Biochemist: This site on the ribosomal silencing factor RsfS from Peptostreptococcaceae mixes exposed hydrophobic side chains with acidic ones. How does an antibody Fv cover the greasy surface without leaving those charges unpartnered?

The target is: MQTREKLKAIYKVLDEKLAKDIKVLNIEKISSVADYFVIASGSSLRQVTALEDAVNDELAKYGENPRSVEGKVSATWILMDYGDIVVNIFEPDVRQTYNLERLWVDAKVEDMETVQA

The starting design is: VH: EVKLQQSGAELVMPGASVKMSCKASGYTFAYFFMHWVKQRPGQGLEWIGAIFPGFGEPSYNQKFKGKATLTVDESSSTAYMQLSSLTSEDSAVYYCARLTTGGSYWGQGTTLTVSS VL: DIVMTQSQKFMSTSVGDRVSVTCKASQNIRYLLAWYQQKPGQSPKALIYSASNRDSGVPDRFTGSGSGTDFTLTISNVQSEDLAKYFCQQFLQFPLTFGGGTKLEIK

Predicted complex (target, then binder):
């Protein structure tokens, strides 16, 4: 599955499952570790878990599985590493504590309306 | 297994600088903050700062701005802390730690002694 | 900065007792609190995350409770190996801050 197709699938399922404040950061020119960071919030620890399950199930339909998943037990910050795309699902206060978006000030924020097209 | 292996004890003179290391294994180094914490003998814990490997500016406790400099080497999964203009107040054990709201892992500590 | 206060610097107890270590935050931190155990000569060890969840391998006799500003670590059926200093730490915002610690002594 191409990176852009995975990104569309991830964004779509997060949006359909009512994730909050979904941001897609293009980091391919800034970082050697991944091409995209996807950042989203669940309104509760249960929703954070549900969002992780939904992303996992959606990409599994295409034979895409994460290389690793961290933080699922606590569900305060779940990280799903797909290699080229890293999906971060946060509880809202934890997201603000770490403020990953601020660290990526030079990253291009993707317009997902354009990506979906 | 998450493991944080810190460099050995340091004995230094006042006014010098020291750079200590923390080698991470058992997880993807680039995706988690590395924190540094100071503990003076018989004292509590003070957060020095954190760095997100691979990019971005470190976040510092205001108390340690100008004293501590945090860096990383992604290729070796190693975090570094440099302490400058050392005084006896800097004599402490320094920990690297991966601190998360869902669990934490600590290095074994590096003892710094600034000779009087 | 969020101040974390552990008013009990020392506590003395006997094997088999139940003790409670308290921690107070200077503002509402919801459940974003961790507890650590530090035995003499060792680095801190995670006990409790998110106020009430035991970390992996932590015995059931360690129980975290509380939310908002008032938090408690309860050790039931105290064992001799529980001789340690216990610290709370908030995760709401940087700088991360720790309580001053409570040293548990076993008679």
């Amino acid at each position: 599955m191409q990176t852009r197709e995975k990104l569309k699938a991830i964004y779509k399922v997060l949006d359909e499952k009512l994730a909050k404040d979904i941001k897609v950061l293009n980091i391919e020119k800034i970082s050697s570790v991944a091409d995209y960071f996807v950042i989203a919030s669940g309104s509760s620890l249960r929703q954070v878990t549900a969002l992780e399950d939904a992303v996992n199930d959606e990409l599994a339909k295409y034979g895409e599985n994460p290389r690793s998943v961290e933080g699922k037990v606590s569900a305060t910050w779940i990280l799903m590493d797909y290699g080229d795309i890293v999906v971060n699902i946060f509880e809202p206060d934890v997201r603000q504590t770490y403020n990953l978006e601020r660290l990526w000030v030079d990253a291009k924020v993707e317009d997902m309306e354009t990506v979906q097209a | 297994e998450v493991k944080l292996q810190q460099s050995g004890a340091e004995l230094v003179m006042p006014g010098a600088s020291v750079k200590m290391s923390c080698k991470a294994s058992g997880y993807t180094f680039a995706y988690f903050f590395m924190h540094w914490v100071k503990q003076r003998p018989g004292q509590g814990l003070e957060w020095i700062g954190a760095i997100f490997p691979g990019f971005g500016e470190p976040s510092y406790n205001q108390k340690f701005k100008g004293k501590a400099t945090l860096t990383v080497d992604e290729s070796s999964s190693t975090a570094y802390m440099q302490l400058s203009s050392l005084t006896s107040e800097d004599s402490a054990v320094y920990y690297c730690a991966r601190l998360t709201t869902g669990g934490s892992y600590w290095g074994q500590g590096t003892t710094l002694t600034v000779s009087s | 900065d969020i101040v974390m206060t552990q008013s009990q610097k020392f506590m003395s107890t006997s094997v088999g007792d139940r003790v409670s270590v308290t921690c107070k935050a200077s503002q509402n931190i919801r459940y974003l609190l961790a507890w650590y155990q530090q035995k003499p000569g060792q680095s801190p060890k995670a006990l409790i995350y998110s106020a009430s969840n035991r970390d992996s391998g932590v015995p059931d006799r360690f129980t975290g409770s509380g939310s908002g500003t008032d938090f408690t670590l309860t050790i039931s059926n105290v064992q001799s190996e529980d001789l340690a200093k216990y610290f709370c730490q908030q995760f709401l915002q940087f700088p991360l801050t720790f309580g001053g610690g409570t040293k548990l002594e076993i008679k």

Structural biologist: We can compare mutants, though the structures and binding effects are computed, not measured, and may be mistaken. Numbering is sequential along each chain. I call antibody residues heavy or light; the rest belong to the target.

Biochemist: What does heavy F55L do in CDR-H2?

Structural biologist: It ranks level with the starting design, which we keep. Phenylalanine rests against W104, while leucine touches I30, L103 and W104, suggesting that this hydrophobic patch doesn't require a ring.

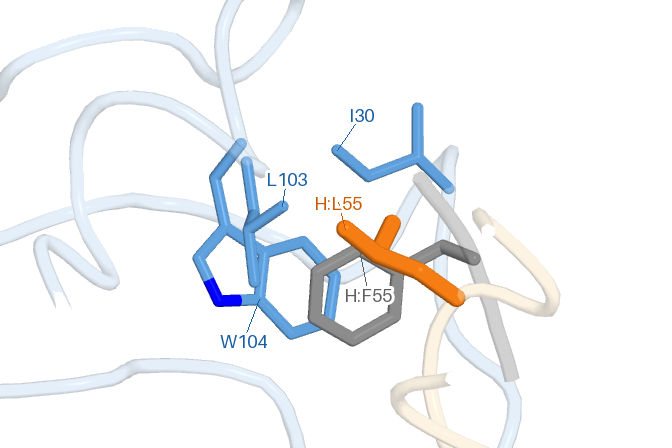
Heavy F55L near I30, L103 and W104, with the old side chain gray, the new one orange and target residues blue. These views use one predicted model apiece and draw its polar contacts as dashes; the text follows the consensus of the predictions, so the two can differ.

Biochemist: And light L92R, in CDR-L3?

Structural biologist: Computed binding goes up sharply, making this the best design so far. Arginine preserves leucine's packing against D93 and its backbone hydrogen bond to T97, and adds a salt bridge to D93. That charge pairing probably drives the gain, although some heavy-chain contacts also rearrange.

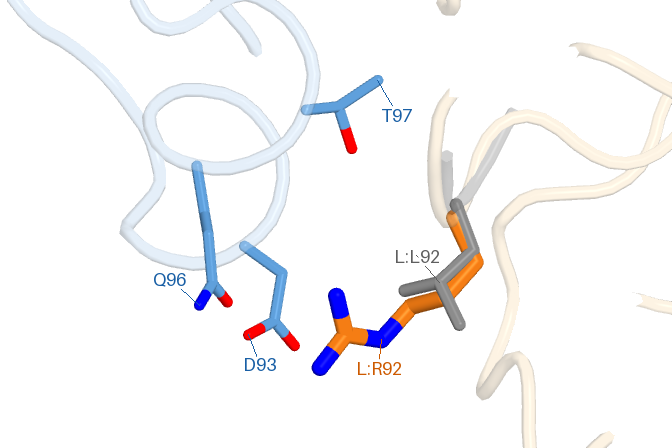
Light L92R with target D93, Q96 and T97.

Biochemist: What about the framework change light Y49G?

Structural biologist: It scores below the best design so far, so tyrosine stays. The ring lies against S74, which glycine hardly reaches. The pose shifts and heavy T101 loses its hydrogen bond to T76, so the ring may help position the antibody.

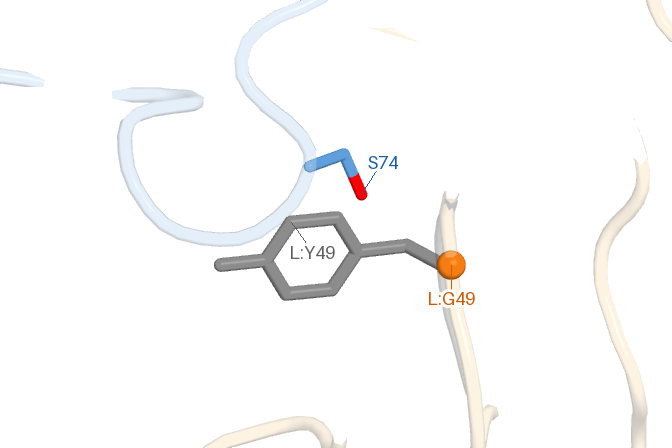
Light Y49G near target S74, with the old binder laid onto the new pose.

Biochemist: How does heavy S59D fare in CDR-H2?

Structural biologist: Its rank is essentially unchanged, and we keep serine. Serine only grazes L103, whereas aspartate forms a salt bridge with R102. The cost of stripping water from the charges may cancel their attraction.

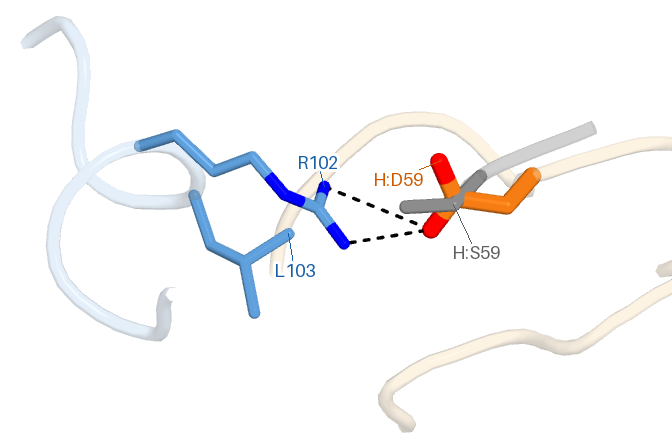
Heavy S59D with target R102 and L103.

Biochemist: What happens with heavy T100D + T101V in CDR-H3?

Structural biologist: The pair ranks higher and is carried forward. Heavy position 100 only brushes Y98 before and after. Heavy V101 gives up threonine's hydrogen bond to T76, but still packs there and adds V94 and Y98. A nonpolar side chain plausibly suits those neighbors, but neither change appears alone, so I can't assign the credit.

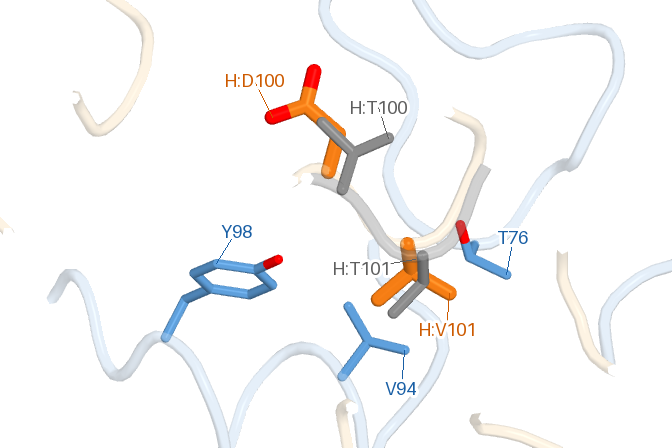
Heavy T100D + T101V with target T76, V94 and Y98.

Biochemist: And heavy H35F + light L32K, in CDR-H1 and CDR-L1?

Structural biologist: The calculation strongly disfavors the pair, and it is dropped. Heavy H35 had marginal contact with Y98, as did light L32 with D93 and V94. The mutant cannot be placed reliably on the target, so contacts can't explain the loss.

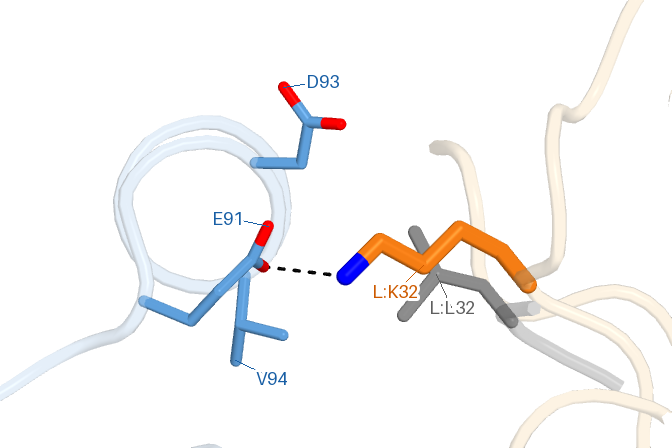
Light L32K with target E91, D93 and V94.

Biochemist: What about heavy L99I in CDR-H3?

Structural biologist: Computed binding goes down steeply, so leucine remains. Its backbone hydrogen-bonds to Y98, while isoleucine holds no consistent contact, and heavy V101 loses T76 and V94. Branching closer to the backbone may reshape the loop.

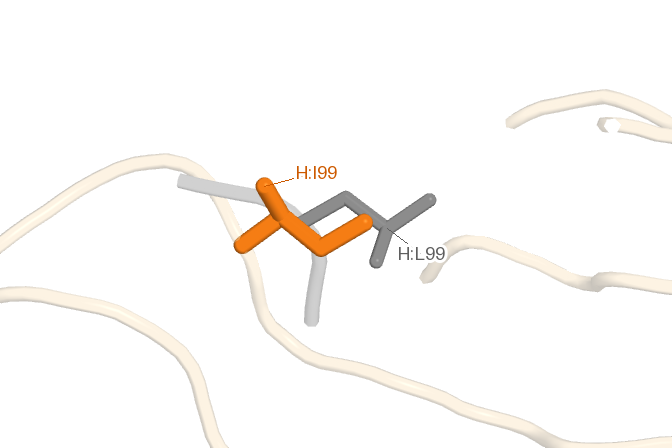
Close-up of heavy L99I.

Biochemist: Back in CDR-H2, what does heavy F55W do?

Structural biologist: It scores about even and isn't adopted. In the best design so far, phenylalanine touches I30, S31 and W104; tryptophan covers I27, I30, F37, L103 and W104. With leucine also tolerated, this patch seems to accept hydrophobic side chains of several sizes without rewarding bulk.

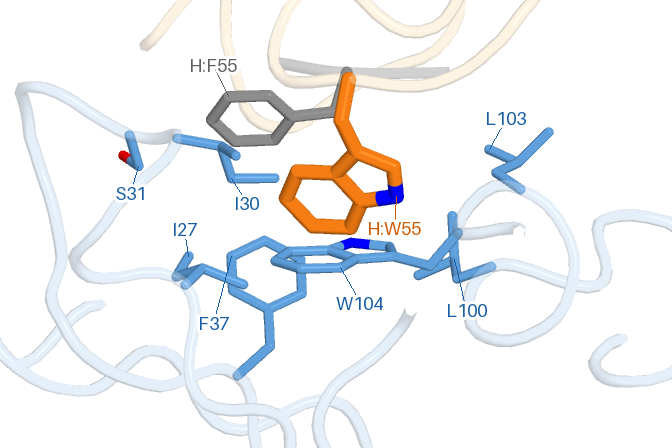
Heavy F55W among target I27, I30, S31, F37, L100, L103 and W104.

Biochemist: And light Q93S in CDR-L3?

Structural biologist: The calculation has no real preference, so glutamine stays. Both residues merely skim T97, which suggests that this side chain contributes little.

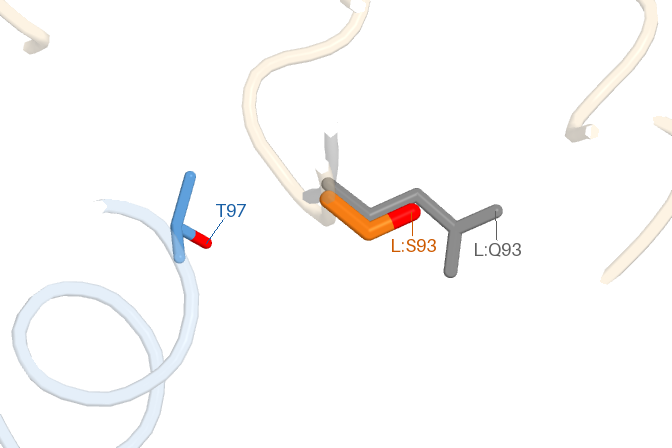
Light Q93S beside target T97.

Biochemist: How about heavy F33Q + light F91Y, in CDR-H1 and CDR-L3?

Structural biologist: That mutant ranks far lower and is set aside. Heavy F33 nestles among W77, Y98, L100 and L103; glutamine packs only against L103, though it hydrogen-bonds to the Y98 backbone. Light Y91 touches V94 but lacks the earlier backbone hydrogen bond to T97. Uncovering the hydrophobic cluster could be costly, but either change may be responsible.

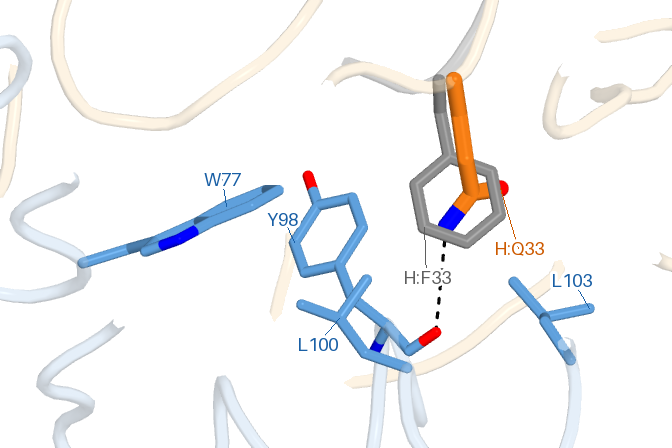
Heavy F33Q with target W77, Y98, L100 and L103.

Biochemist: What comes of light L32F + F91A, in CDR-L1 and CDR-L3?

Structural biologist: It scores far below the best design so far, and neither change is kept. Where leucine scarcely met D93 and V94, light F32 presses against both, plus T76 and E91. But light A91 loses the backbone hydrogen bond to T97, and heavy L99 loses its own to Y98. Both mutants that replace light F91 lose the T97 bond, hinting that phenylalanine positions the backbone, though each carries a second change.

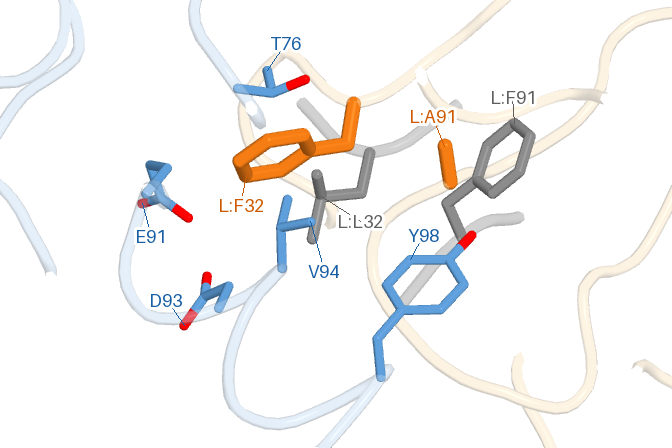
Light L32F + F91A with target T76, E91, D93, V94 and Y98.

Biochemist: What does heavy Y31F do in CDR-H1?

Structural biologist: Computed binding holds about steady, and tyrosine stays. The hydrogen bond to the V33 backbone disappears, while packing against V33, F37, L79, D81 and V86 persists. The hydroxyl appears dispensable.

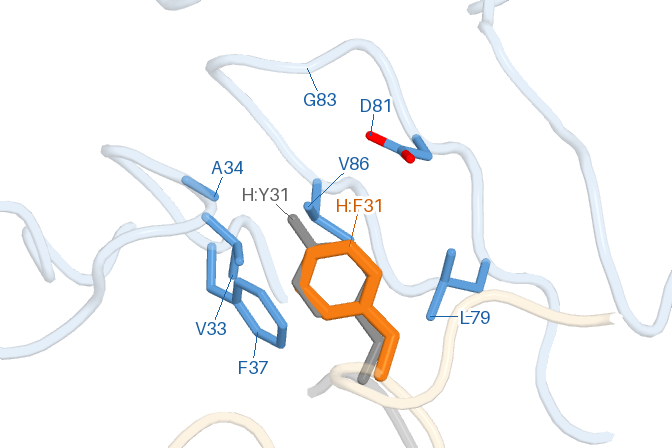
Heavy Y31F with target residues including V33, F37, L79, D81 and V86.

Biochemist: And heavy G54A in CDR-H2?

Structural biologist: It is favored by the calculation and joins the best design so far. Glycine barely reached I30; with alanine, the backbone hydrogen-bonds to S31. Nearby, heavy F55 gains L100 and heavy E57 gains L103, though a few other contacts lapse. Alanine restricts the backbone and may settle the loop against the target.

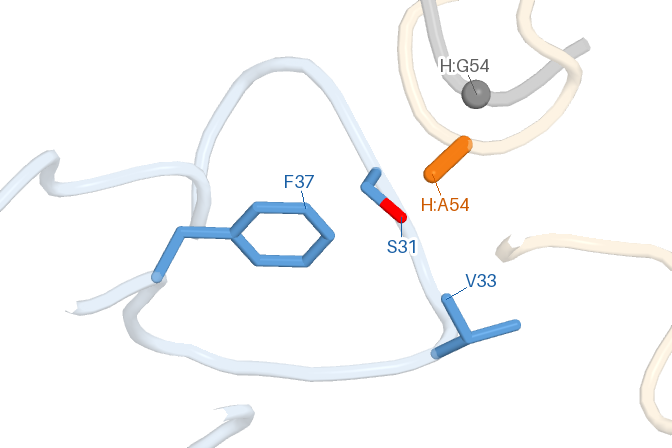
Heavy G54A with target S31, V33 and F37.

Biochemist: What about light R30Y in CDR-L1?

Structural biologist: It ranks about the same, so arginine is retained. Tyrosine still packs against D93, but the salt bridges to E91 and D93 vanish, as does the one from light R92 to D93. The contacts don't explain why this costs so little, which tempers my salt-bridge reading of light L92R.

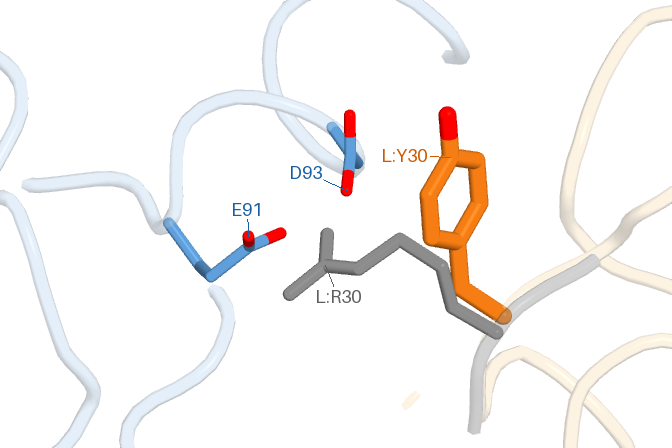
Light R30Y with target E91 and D93.

Biochemist: How does heavy Y31L fare in CDR-H1?

Structural biologist: It scores on a par with tyrosine, which we keep. Leucine loses the hydrogen bond to V33 but covers the same residues, so nonpolar packing seems to matter more than aromaticity. The bond from heavy A54 to S31 also goes, so that bond alone may not explain alanine's benefit.

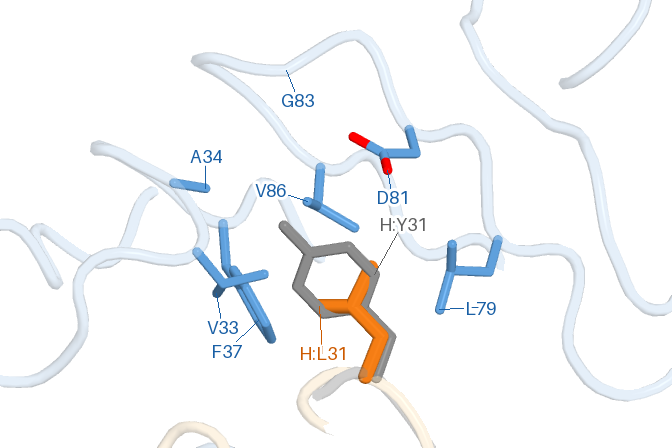
Heavy Y31L with target residues including V33, F37, L79, D81 and V86.

Biochemist: And heavy E57N in CDR-H2?

Structural biologist: Computed binding hardly moves, and glutamate stays. It lies against L103, D106 and A107, close to the negative charges of D106 and E110. Asparagine instead hydrogen-bonds to the L103 backbone. Lost packing may offset the new bond and the relief from repulsion.

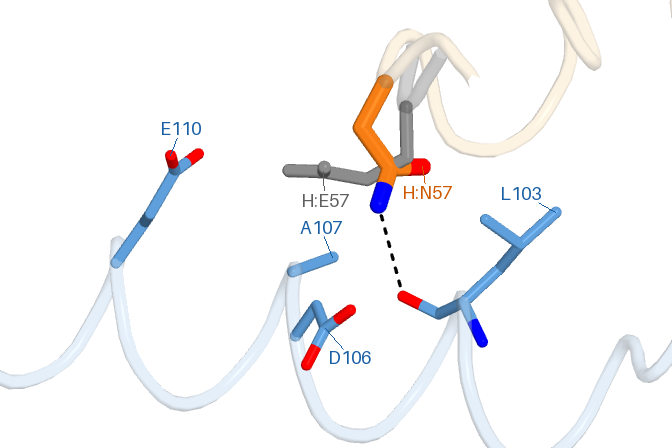
Heavy E57N with target L103, D106, A107 and E110.

Biochemist: Which design comes out best overall?

Structural biologist: The one with heavy G54A + T100D + T101V and light L92R. It ranks far higher than the start, and its interface is predicted with confidence.

Its sequence is: VH: EVKLQQSGAELVMPGASVKMSCKASGYTFAYFFMHWVKQRPGQGLEWIGAIFPAFGEPSYNQKFKGKATLTVDESSSTAYMQLSSLTSEDSAVYYCARLDVGGSYWGQGTTLTVSS VL: DIVMTQSQKFMSTSVGDRVSVTCKASQNIRYLLAWYQQKPGQSPKALIYSASNRDSGVPDRFTGSGSGTDFTLTISNVQSEDLAKYFCQQFRQFPLTFGGGTKLEIK

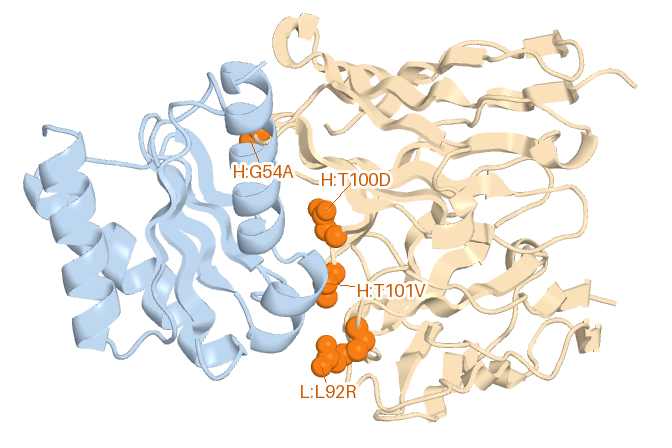
The whole final complex, with the target pale blue, the binder pale orange and side chains that differ from the start as orange spheres.

Biochemist: So what does this target want from a binder?

Structural biologist: The predictions favor broad hydrophobic coverage. Aromatic heavy F33 and F52 cover the cluster around W77 and L100, and light F94 meets T97 and Y98. Heavy position 31 accepts tyrosine, phenylalanine or leucine, and heavy 55 accepts phenylalanine, leucine or tryptophan. Around that core, the calculation favors arginine at light 92 beside acidic D93, alanine over glycine at heavy 54, and heavy D100 with V101 as a pair.

It also favors keeping heavy L99 and light F91, whose backbones bond to Y98 and T97, and the ring of light Y49. It argues against isoleucine at heavy 99, glycine at light 49, and the pairs heavy H35F + light L32K, heavy F33Q + light F91Y, and light L32F + F91A. Extra bulk or another salt bridge does not by itself guarantee better predicted binding.